A site dominated by carboxylates poses a chemical problem: a binder has to displace water from groups that hold it tightly, and offer something in return. The target here, the flagellar protein FliT from Spirochaetia, presents an acidic loop running into a helix, with a tyrosine among the acids and a stretch of leucines nearby. The binder is a nanobody. Every structure and outcome described here comes from computational prediction, and no binding was measured.

Target sequence: MDRQIVMIDSAARSMQEMLLLPRDEALDIITRALLDELGDRNTRLENVLRSSKAEQTAFLRGVVGKVEASLRQKDEYDEDAVSRGIQKIMKIWHESWSLGTH

Starting nanobody: QVQLQESGGGLVQAGGSLRLSCTASGRTLSRYVIGWFRQAPGKDREFVAAITRRGRKTDNAGSVKGRFTISRDNAKNTVYLQMNSLKPEDTAVYYCAAIRNFRVLSPENARYWGQGTQVTVSS

The two are predicted to dock like this:
């Protein structure tokens, strides 16, 4: 399984567990955050994947930041659950990324 | 840690009204989606009403729709449950709870609970 697909799936599962979100809604939030971060950086995913580990880490932090902002803007979720969901995504992504560290 | 505290319960005659309040210590209520739940003796805890963090949306159980109104005043750090046209079947311990997701209204969704306040409606 592609590493990027596994990371997106794990983030969606974290949102489902911590926020009780439907899977489709969780995936939409993550996908929009990813596209918006690519747009802010005026780049494509393949360029990020070829970049340095430090640049890729900064990109992933930006994506998670956008996921968090999207969730906190919504009036329907408690802020502690959002914080826990985001912390879990960050931990999972950091651990997955560390296995591929250069 | 947040602690939730209910107030305003008591004894009231059928057809009467009560207003319950829920406040928080440790954190402000504006961080939370708030639900009211109730538990009659020998029954499961059941959903009554919920309100989103800023109060943009509310939801009520069918059994209380049109009689109970949930509202909030975040400047006063308080959530209210206005209960009108009370019936003996409304007799229960009422709980304020912080729930994770407005669209999931079961008690299992709650992260933090108040201690409860007794409401008794006499015939």
């Amino acid at each position: 399984m592609d590493r990027q697909i596994v990371m997106i799936d794990s983030a969606a599962r974290s949102m489902q567990e911590m926020l009780l979100l439907p899977r489709d809604e969780a995936l939409d939030i993550i996908t929009r955050a990813l596209l918006d971060e690519l747009g802010d950086r005026n780049t494509r995913l393949e360029n990020v994947l070829r970049s340095s580990k430090a640049e890729q880490t900064a990109f992933l932090r930006g994506v998670v930041g956008k996921v968090e902002a999207s969730l906190r803007q919504k009036d329907e979720y408690d802020e502690d659950a959002v914080s826990r969901g985001i912390q879990k995504i960050m931990k999972i992504w950091h651990e997955s990324w560390s296995l591929g560290t250069h | 840690q947040v602690q939730l505290q209910e107030s305003g319960g008591g004894l009231v005659q059928a057809g009467g009204s009560l207003r319950l309040s829920c406040t928080a210590s440790g954190r402000t209520l504006s961080r939370y989606v708030i639900g009211w739940f109730r538990q009659a003796p020998g029954k499961d805890r059941e959903f009554v009403a919920a309100i989103t963090r800023r109060g943009r949306k509310t939801d009520n159980a069918g059994s209380v729709k049109g009689r109970f109104t949930i509202s909030r005043d975040n400047a006063k750090n308080t959530v209210y449950l206005q209960m009108n046209s009370l019936k003996p079947e409304d007799t229960a311990v009422y709980y304020c709870a912080a729930i994770r997701n407005f669209r999931v209204l079961s008690p299992e969704n709650a992260r933090y609970w108040g201690q409860g306040t007794q409401v008794t409606v006499s015939s």

Residues are numbered sequentially along each chain, without an antibody numbering scheme. All edits are in the nanobody, and each trial is made on the best design so far and compared with it.

## Trial 1: Asn101 in CDR3

With Asn101Gln, predicted affinity falls sharply. The original asparagine hydrogen-bonds to the backbone of target Leu19 and Leu20 and rests against target Tyr77. The variant cannot be placed reliably on FliT. Since glutamine keeps the amide but adds a methylene, the likely problem is reach: backbone partners have little freedom to adjust.

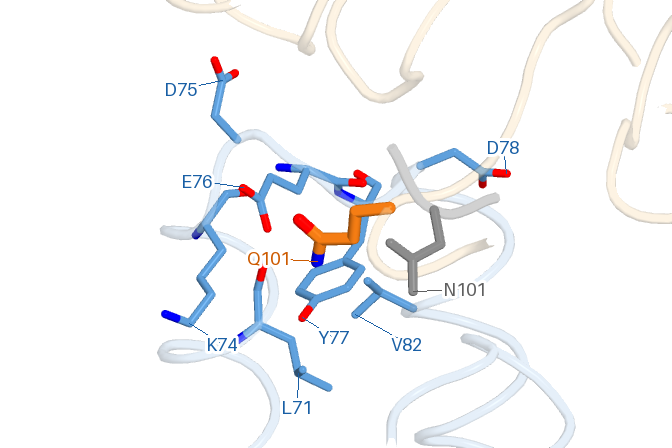
Asn101Gln overlaid on the earlier pose near target Glu76, Tyr77 and Asp78, with the old side chain gray, the new one orange and target residues blue. The close-ups each come from a single predicted structure, whose polar contacts are dashed; a bond that most other predictions lack is treated as absent in the text.

## Trial 2: Val33 in CDR1

Val33Asn is expected to hurt considerably. Valine lies against target Glu76 and Tyr77, whereas the variant has no dependable binding geometry. Asparagine is similar in size but polar, and may pay for shedding water here without finding hydrogen bonds in exchange.

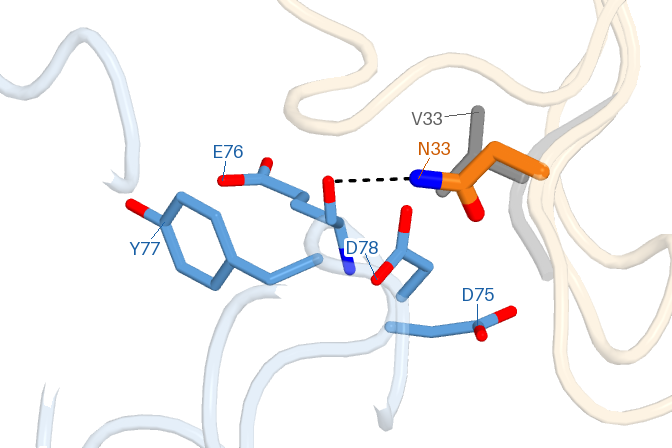
Val33Asn beside target Glu76 and Tyr77.

## Trial 3: Arg111 in CDR3

Arg111Glu makes the nanobody far less likely to bind, by the model. Arginine forms a salt bridge with target Asp78 while sitting close to the like charge of target Arg84. The variant's contacts are uncertain, but a carboxylate here would plausibly be repelled by that aspartate.

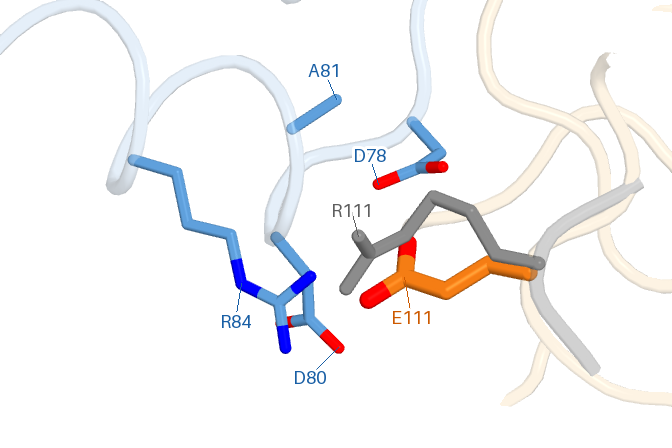
Arg111Glu superimposed on the earlier pose, near target Asp78, Asp80 and Arg84.

## Trial 4: Arg111 in CDR3

Arg111Ala is expected to help, and it is carried forward. Alanine only grazes target Asp78, so the salt bridge is gone, but so is the close approach to target Arg84. Relief from that repulsion, or from having to fit a long side chain, may outweigh the lost ion pair.

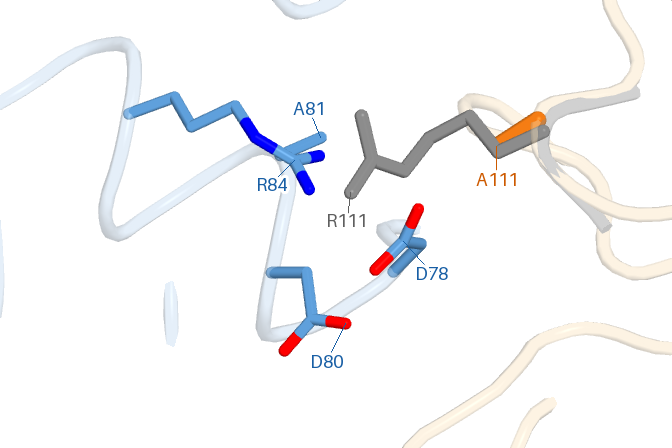
Arg111Ala with target Asp78 and Arg84.

## Trial 5: Val33 in CDR1

Val33Lys is predicted to be severely damaging. Valine's contacts with target Glu76 and Tyr77 give way to a complex too uncertain to interpret. Taken with the asparagine result, this suggests that the position needs a compact nonpolar residue, despite the acids around it.

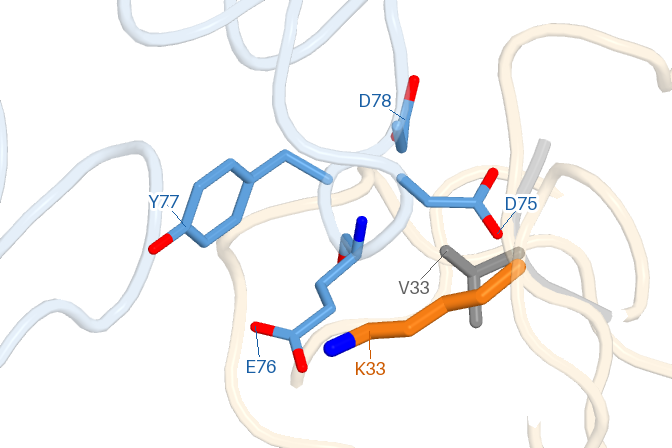
Val33Lys overlaid on the earlier pose beside target Glu76 and Tyr77.

## Trial 6: Arg31 in CDR1

The Arg31Tyr variant is expected to be a weaker binder. Tyrosine keeps the backbone hydrogen bond and packing with target Glu79, but cannot reproduce arginine's salt bridges to target Glu79 and Asp80. Binder Tyr32 also stops leaning on that aspartate. The missing charge is the probable cost.

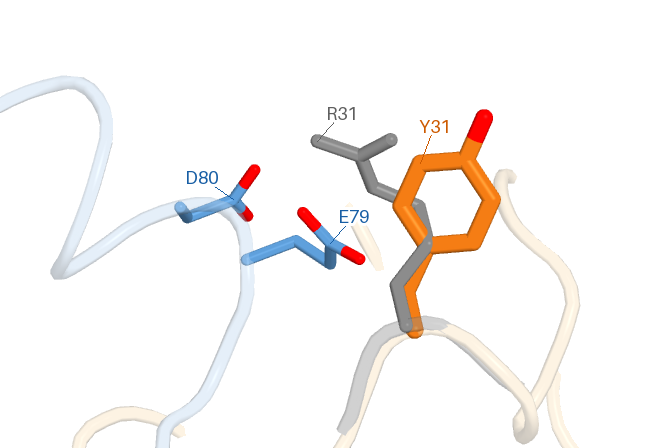
Arg31Tyr next to target Glu79 and Asp80.

## Trial 7: Edits in CDR1 and CDR3

Arg27Glu/Arg100Met/Asn101Thr/Tyr112Ser brings a steep fall in predicted affinity. Beforehand, binder Arg27 pairs with target Asp80 and binder Tyr112 hydrogen-bonds to it, while binder Arg100 and Asn101 bond to the target backbone at Glu17, Leu19 and Leu20. No trustworthy arrangement emerges afterward. The edits put all these bonds at risk, and the blame cannot be divided among them.

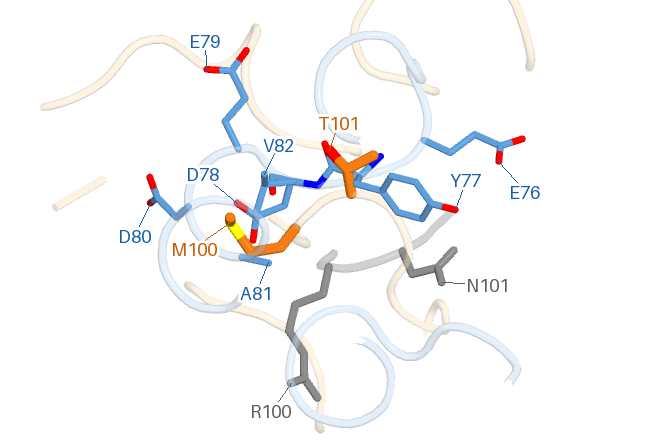
Arg100Met and Asn101Thr on the earlier pose, near target Tyr77, Asp78 and Ala81.

## Trial 8: Val104 in CDR3

Val104Lys is expected to hurt. Both side chains lie against target Leu20, so the contacts alone do not explain the difference. One possibility is that lysine's charge is poorly accommodated beside a hydrophobic leucine.

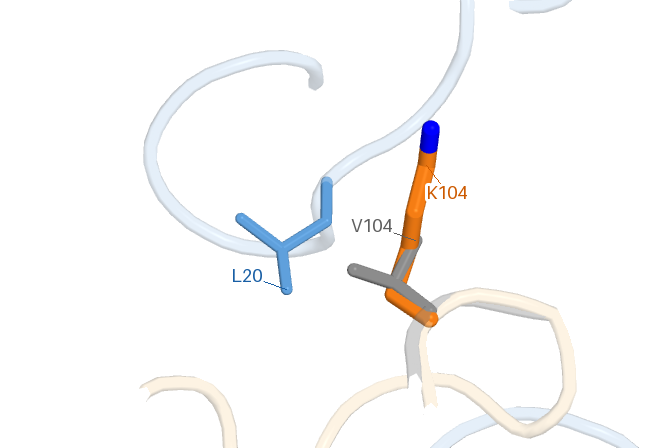
Val104Lys beside target Leu20.

## Trial 9: Edits across the CDRs

Tyr32Gln/Arg53Gly/Val104Leu/Tyr112Phe is expected to give a much weaker binder. Glutamine hydrogen-bonds to target Asp78 and Asp80 but lacks the ring's packing, and leucine maintains contact with target Leu20. Glycine reduces arginine's broad network along the acidic loop to a backbone hydrogen bond with target Asp75, and phenylalanine loses the bond to target Asp80. Reduced packing is a plausible cause, though no edit is isolated.

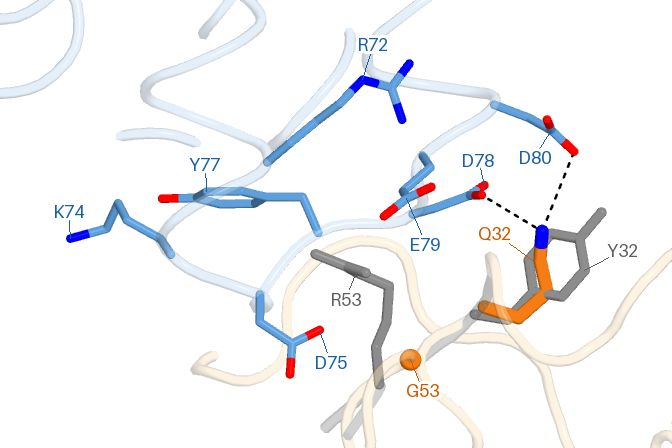
Arg53Gly and Tyr32Gln with target Asp75, Asp78, Glu79 and Asp80.

## Trial 10: Edits across the CDRs

Predicted affinity rises with Val33Pro/Arg54Ser/Leu105Pro/Ala111Lys, and the whole set is carried forward. Binder Pro33 keeps valine's contacts with target Glu76 and Tyr77 and adds target Asp78, consistent with a preference for compact nonpolar residues. Serine trades arginine's packing against target Asp75 for a side-chain hydrogen bond.

Binder Pro105, like the leucine before it, makes no lasting contact. Lysine restores the salt bridge to target Asp78 along with the proximity to target Arg84, while binder Tyr112 loses its bond to target Asp80. The gain belongs to the group, and some members could be neutral or even costly.

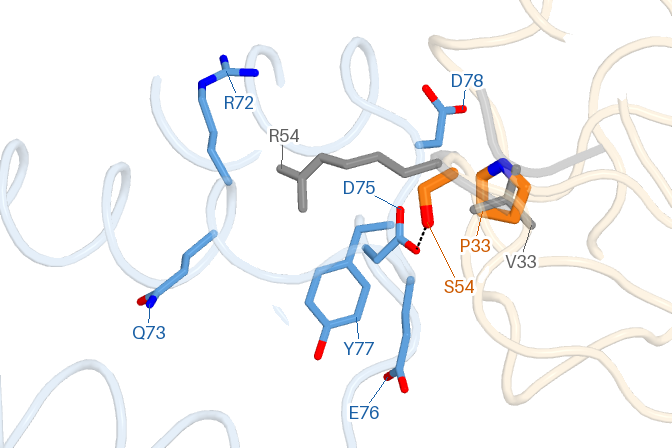
Val33Pro and Arg54Ser along target Asp75, Glu76, Tyr77 and Asp78.

## Trial 11: Arg53 in CDR2

Arg53Leu is predicted to be advantageous and joins the best design so far. Arginine's salt bridge to target Glu79 disappears, as do its hydrogen bonds to the backbone of target Arg72, Lys74 and Tyr77. Leucine keeps the backbone-to-backbone bond with target Asp75 and nestles against target Asp75, Glu76 and Glu79. Elsewhere, binder Arg103 lets go of target Glu25 and Tyr77.

The design thus improves while losing polar contacts. Leucine may cover this surface at a lower cost in dehydration and lost flexibility.

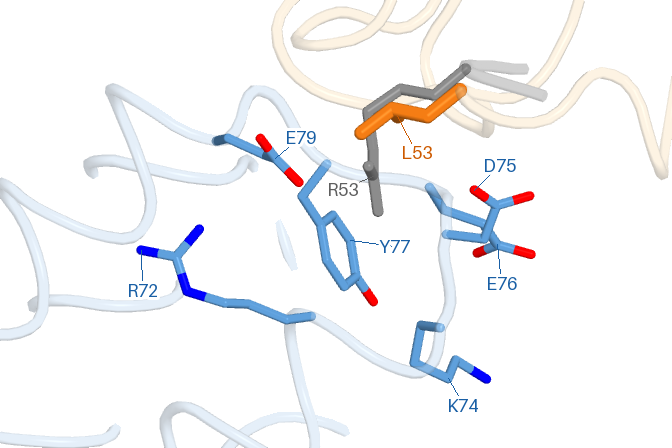
Arg53Leu among target Asp75, Glu76 and Glu79.

## Trial 12: Gly55 in CDR2

By the model, the Gly55Lys variant is much less likely to bind. Glycine just brushes target Asp75, and lysine finds no steady partner. Binder Thr52 loses its hydrogen bond to that aspartate, and CDR1 loses packing against target Asp78 and Glu79. Glycine may allow a loop shape that lysine cannot easily adopt.

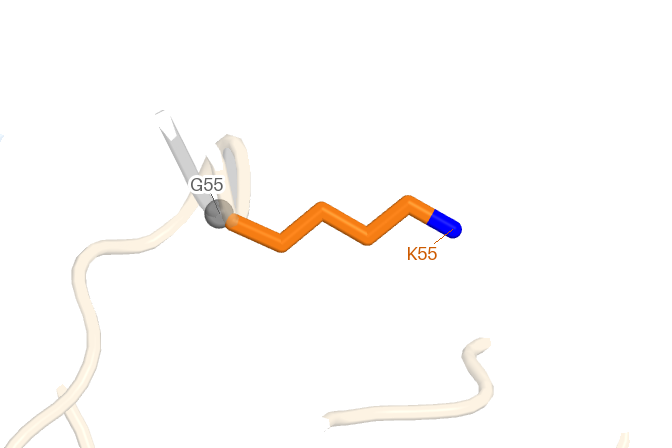
Gly55Lys, with no target residue near enough to be drawn.

## Trial 13: Thr52 in CDR2

Thr52Arg is predicted to be damaging. Threonine's hydrogen bond to target Asp75 is exchanged for a salt bridge to target Glu76. However, binder Lys57 loses its own bridge to that glutamate, and binder Pro33 loses contact with target Asp78. The new ion pair appears merely to displace an existing one.

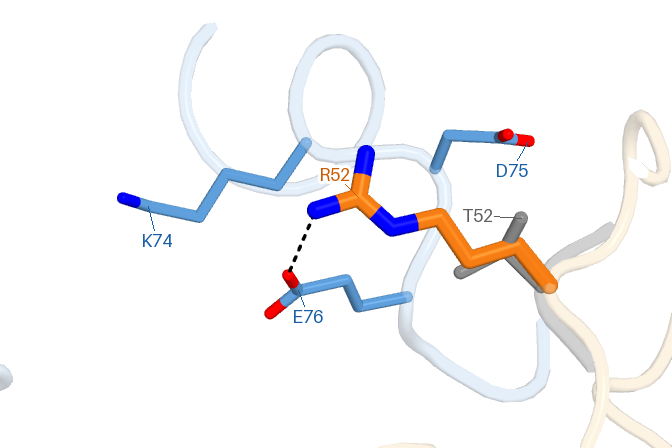
Thr52Arg near target Asp75 and Glu76.

## Trial 14: Thr52 in CDR2

Thr52Glu leaves predicted affinity about the same, and threonine stays. Glutamate gives up the hydrogen bond and lies against target Asp75 and Glu76, close to their like charges. The contacts do not explain why this is tolerated, and charge alone would have ranked glutamate below arginine.

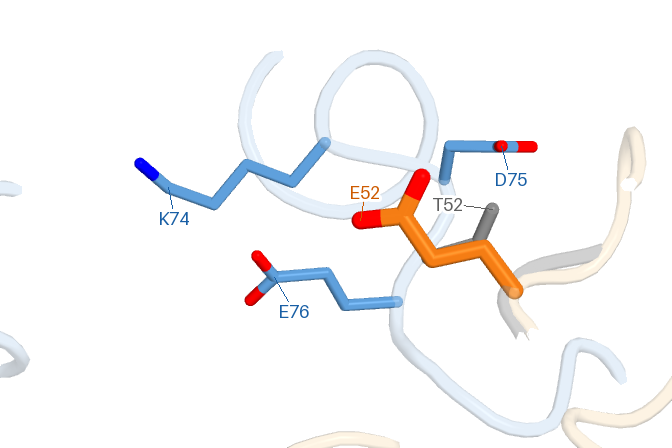
Thr52Glu near target Asp75 and Glu76.

## Trial 15: Edits across the CDRs

Arg31Tyr/Ser54Trp/Gly55Leu/Phe102His is expected to hurt badly. The original arginine pairs with target Glu79 and Asp80, the serine and glycine meet target Asp75, and the phenylalanine rests on target Glu76. The variant's placement is unreliable. Arg31Tyr is unfavorable alone in an earlier design, and added bulk in CDR2 may compound the loss, but the individual shares are unknown.

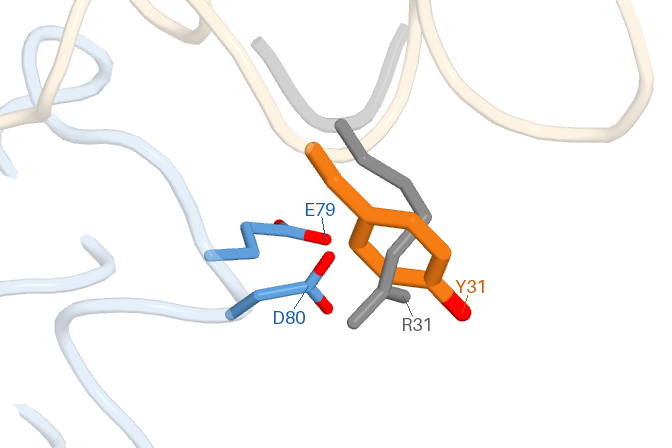
Arg31Tyr superimposed on the earlier pose beside target Glu79 and Asp80.

## Trial 16: Edits in CDR2

With Thr52Val/Leu53Ile/Ser54Thr/Lys57Leu, predicted affinity falls. Valine retains packing but cannot hydrogen-bond to target Asp75, while the new threonine keeps serine's side-chain bond to it and loses the backbone one. Isoleucine no longer packs against target Glu76, and the new leucine forfeits lysine's salt bridge there. A fresh bridge from binder Arg56 to target Asp75 apparently does not cover the combined losses.

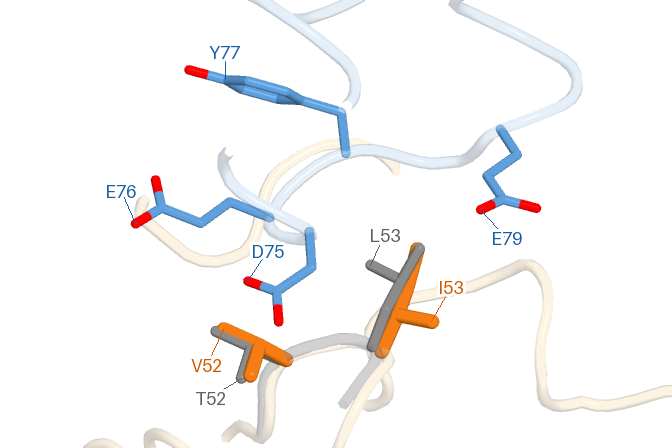
Leu53Ile and Thr52Val with target Asp75, Glu76 and Glu79.

## Trial 17: Lys111 in CDR3

Lys111Asn is predicted to be tolerated, with no clear change, so lysine remains. A hydrogen bond to target Asp78 replaces the salt bridge, and the like-charge encounter with target Arg84 ends. The two effects may roughly cancel.

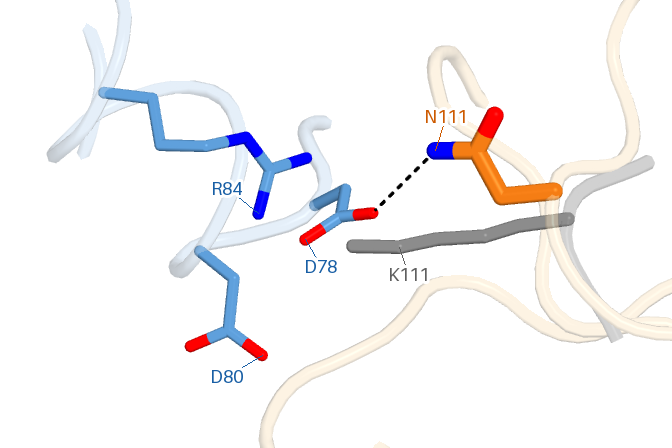
Lys111Asn with target Asp78, Asp80 and Arg84.

## Trial 18: Phe102 in CDR3

Phe102Tyr is expected neither to help nor to hurt, and is not kept. Both residues bond backbone to backbone with target Glu76 and rest against it. The added hydroxyl gains no partner on the target.

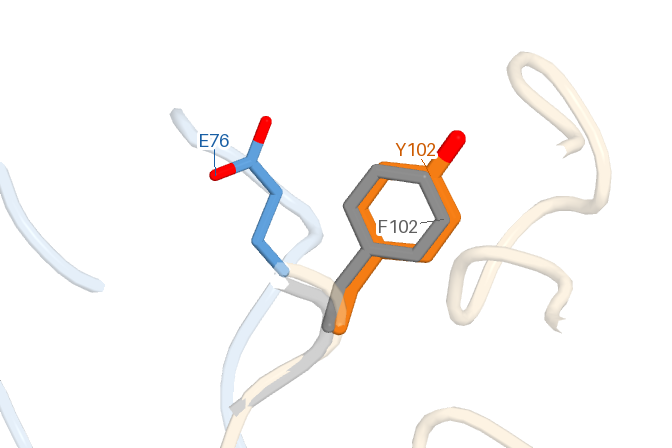
Phe102Tyr beside target Glu76.

## Trial 19: Arg103 in CDR3

The Arg103Lys variant is about as likely to bind, by the model, and arginine is retained. Lysine reproduces both the packing and the salt bridge with target Glu76, suggesting that either positive group serves.

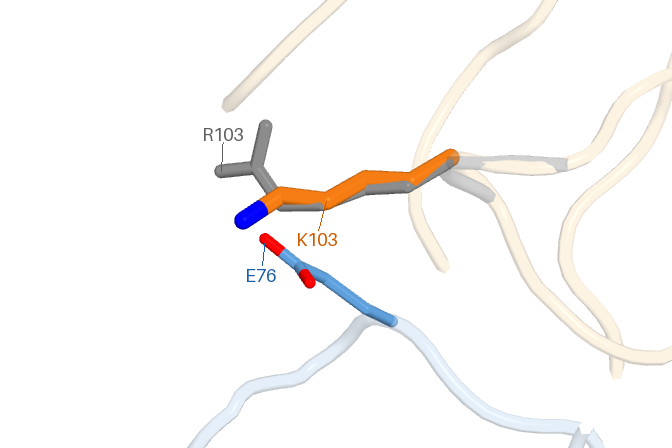
Arg103Lys beside target Glu76.

## The resulting design

The overall best is the design from trial 11, which carries Val33Pro/Arg53Leu/Arg54Ser/Leu105Pro/Arg111Lys relative to the start. It is expected to be a much stronger binder than the starting nanobody, and its interface is predicted with confidence.

Final sequence: QVQLQESGGGLVQAGGSLRLSCTASGRTLSRYPIGWFRQAPGKDREFVAAITLSGRKTDNAGSVKGRFTISRDNAKNTVYLQMNSLKPEDTAVYYCAAIRNFRVPSPENAKYWGQGTQVTVSS

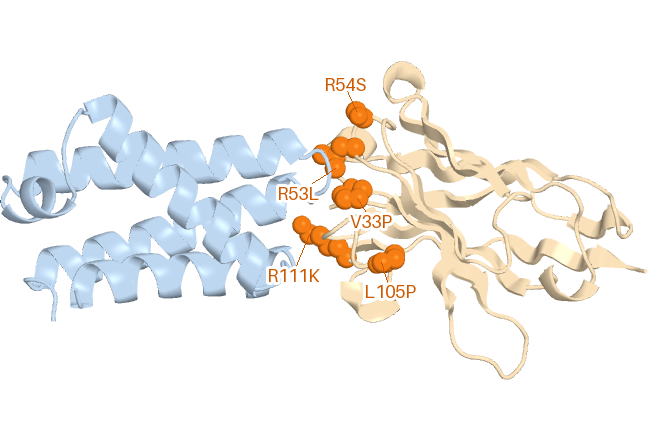
The final complex, with the target pale blue, the binder pale orange and the side chains that differ from the start as orange spheres.

## What FliT asks of a binder

The predictions favor a binder that follows the target from Asp75 to Asp80 with both backbone and side chains. Binder positions 31, 53, 100 and 102 bond backbone to backbone with this stretch, while Arg27, Arg31, Lys57 and Arg103 supply salt bridges. At binder position 31 arginine is preferred to tyrosine, 103 accepts lysine, and 102 takes phenylalanine or tyrosine.

Between the charges, the predictions favor close fit. On the binder, that means proline or valine at 33, leucine at 53, and small residues near target Asp75: threonine at 52, although glutamate is tolerated, glycine at 55, and serine at 54, which is supported only as part of a group. Near target Leu20, they favor asparagine at binder position 101 and a nonpolar residue at 104. Position 111 accommodates alanine, lysine or asparagine and does not appear to need its salt bridge.

The binder edits to avoid are glutamate at 111, asparagine or lysine at 33, a longer amide at 101, and lysine at 55 or 104 or arginine at 52. Acidic as this site is, the predictions favor positive charge only at particular positions, and the best design carries less of it than the starting one.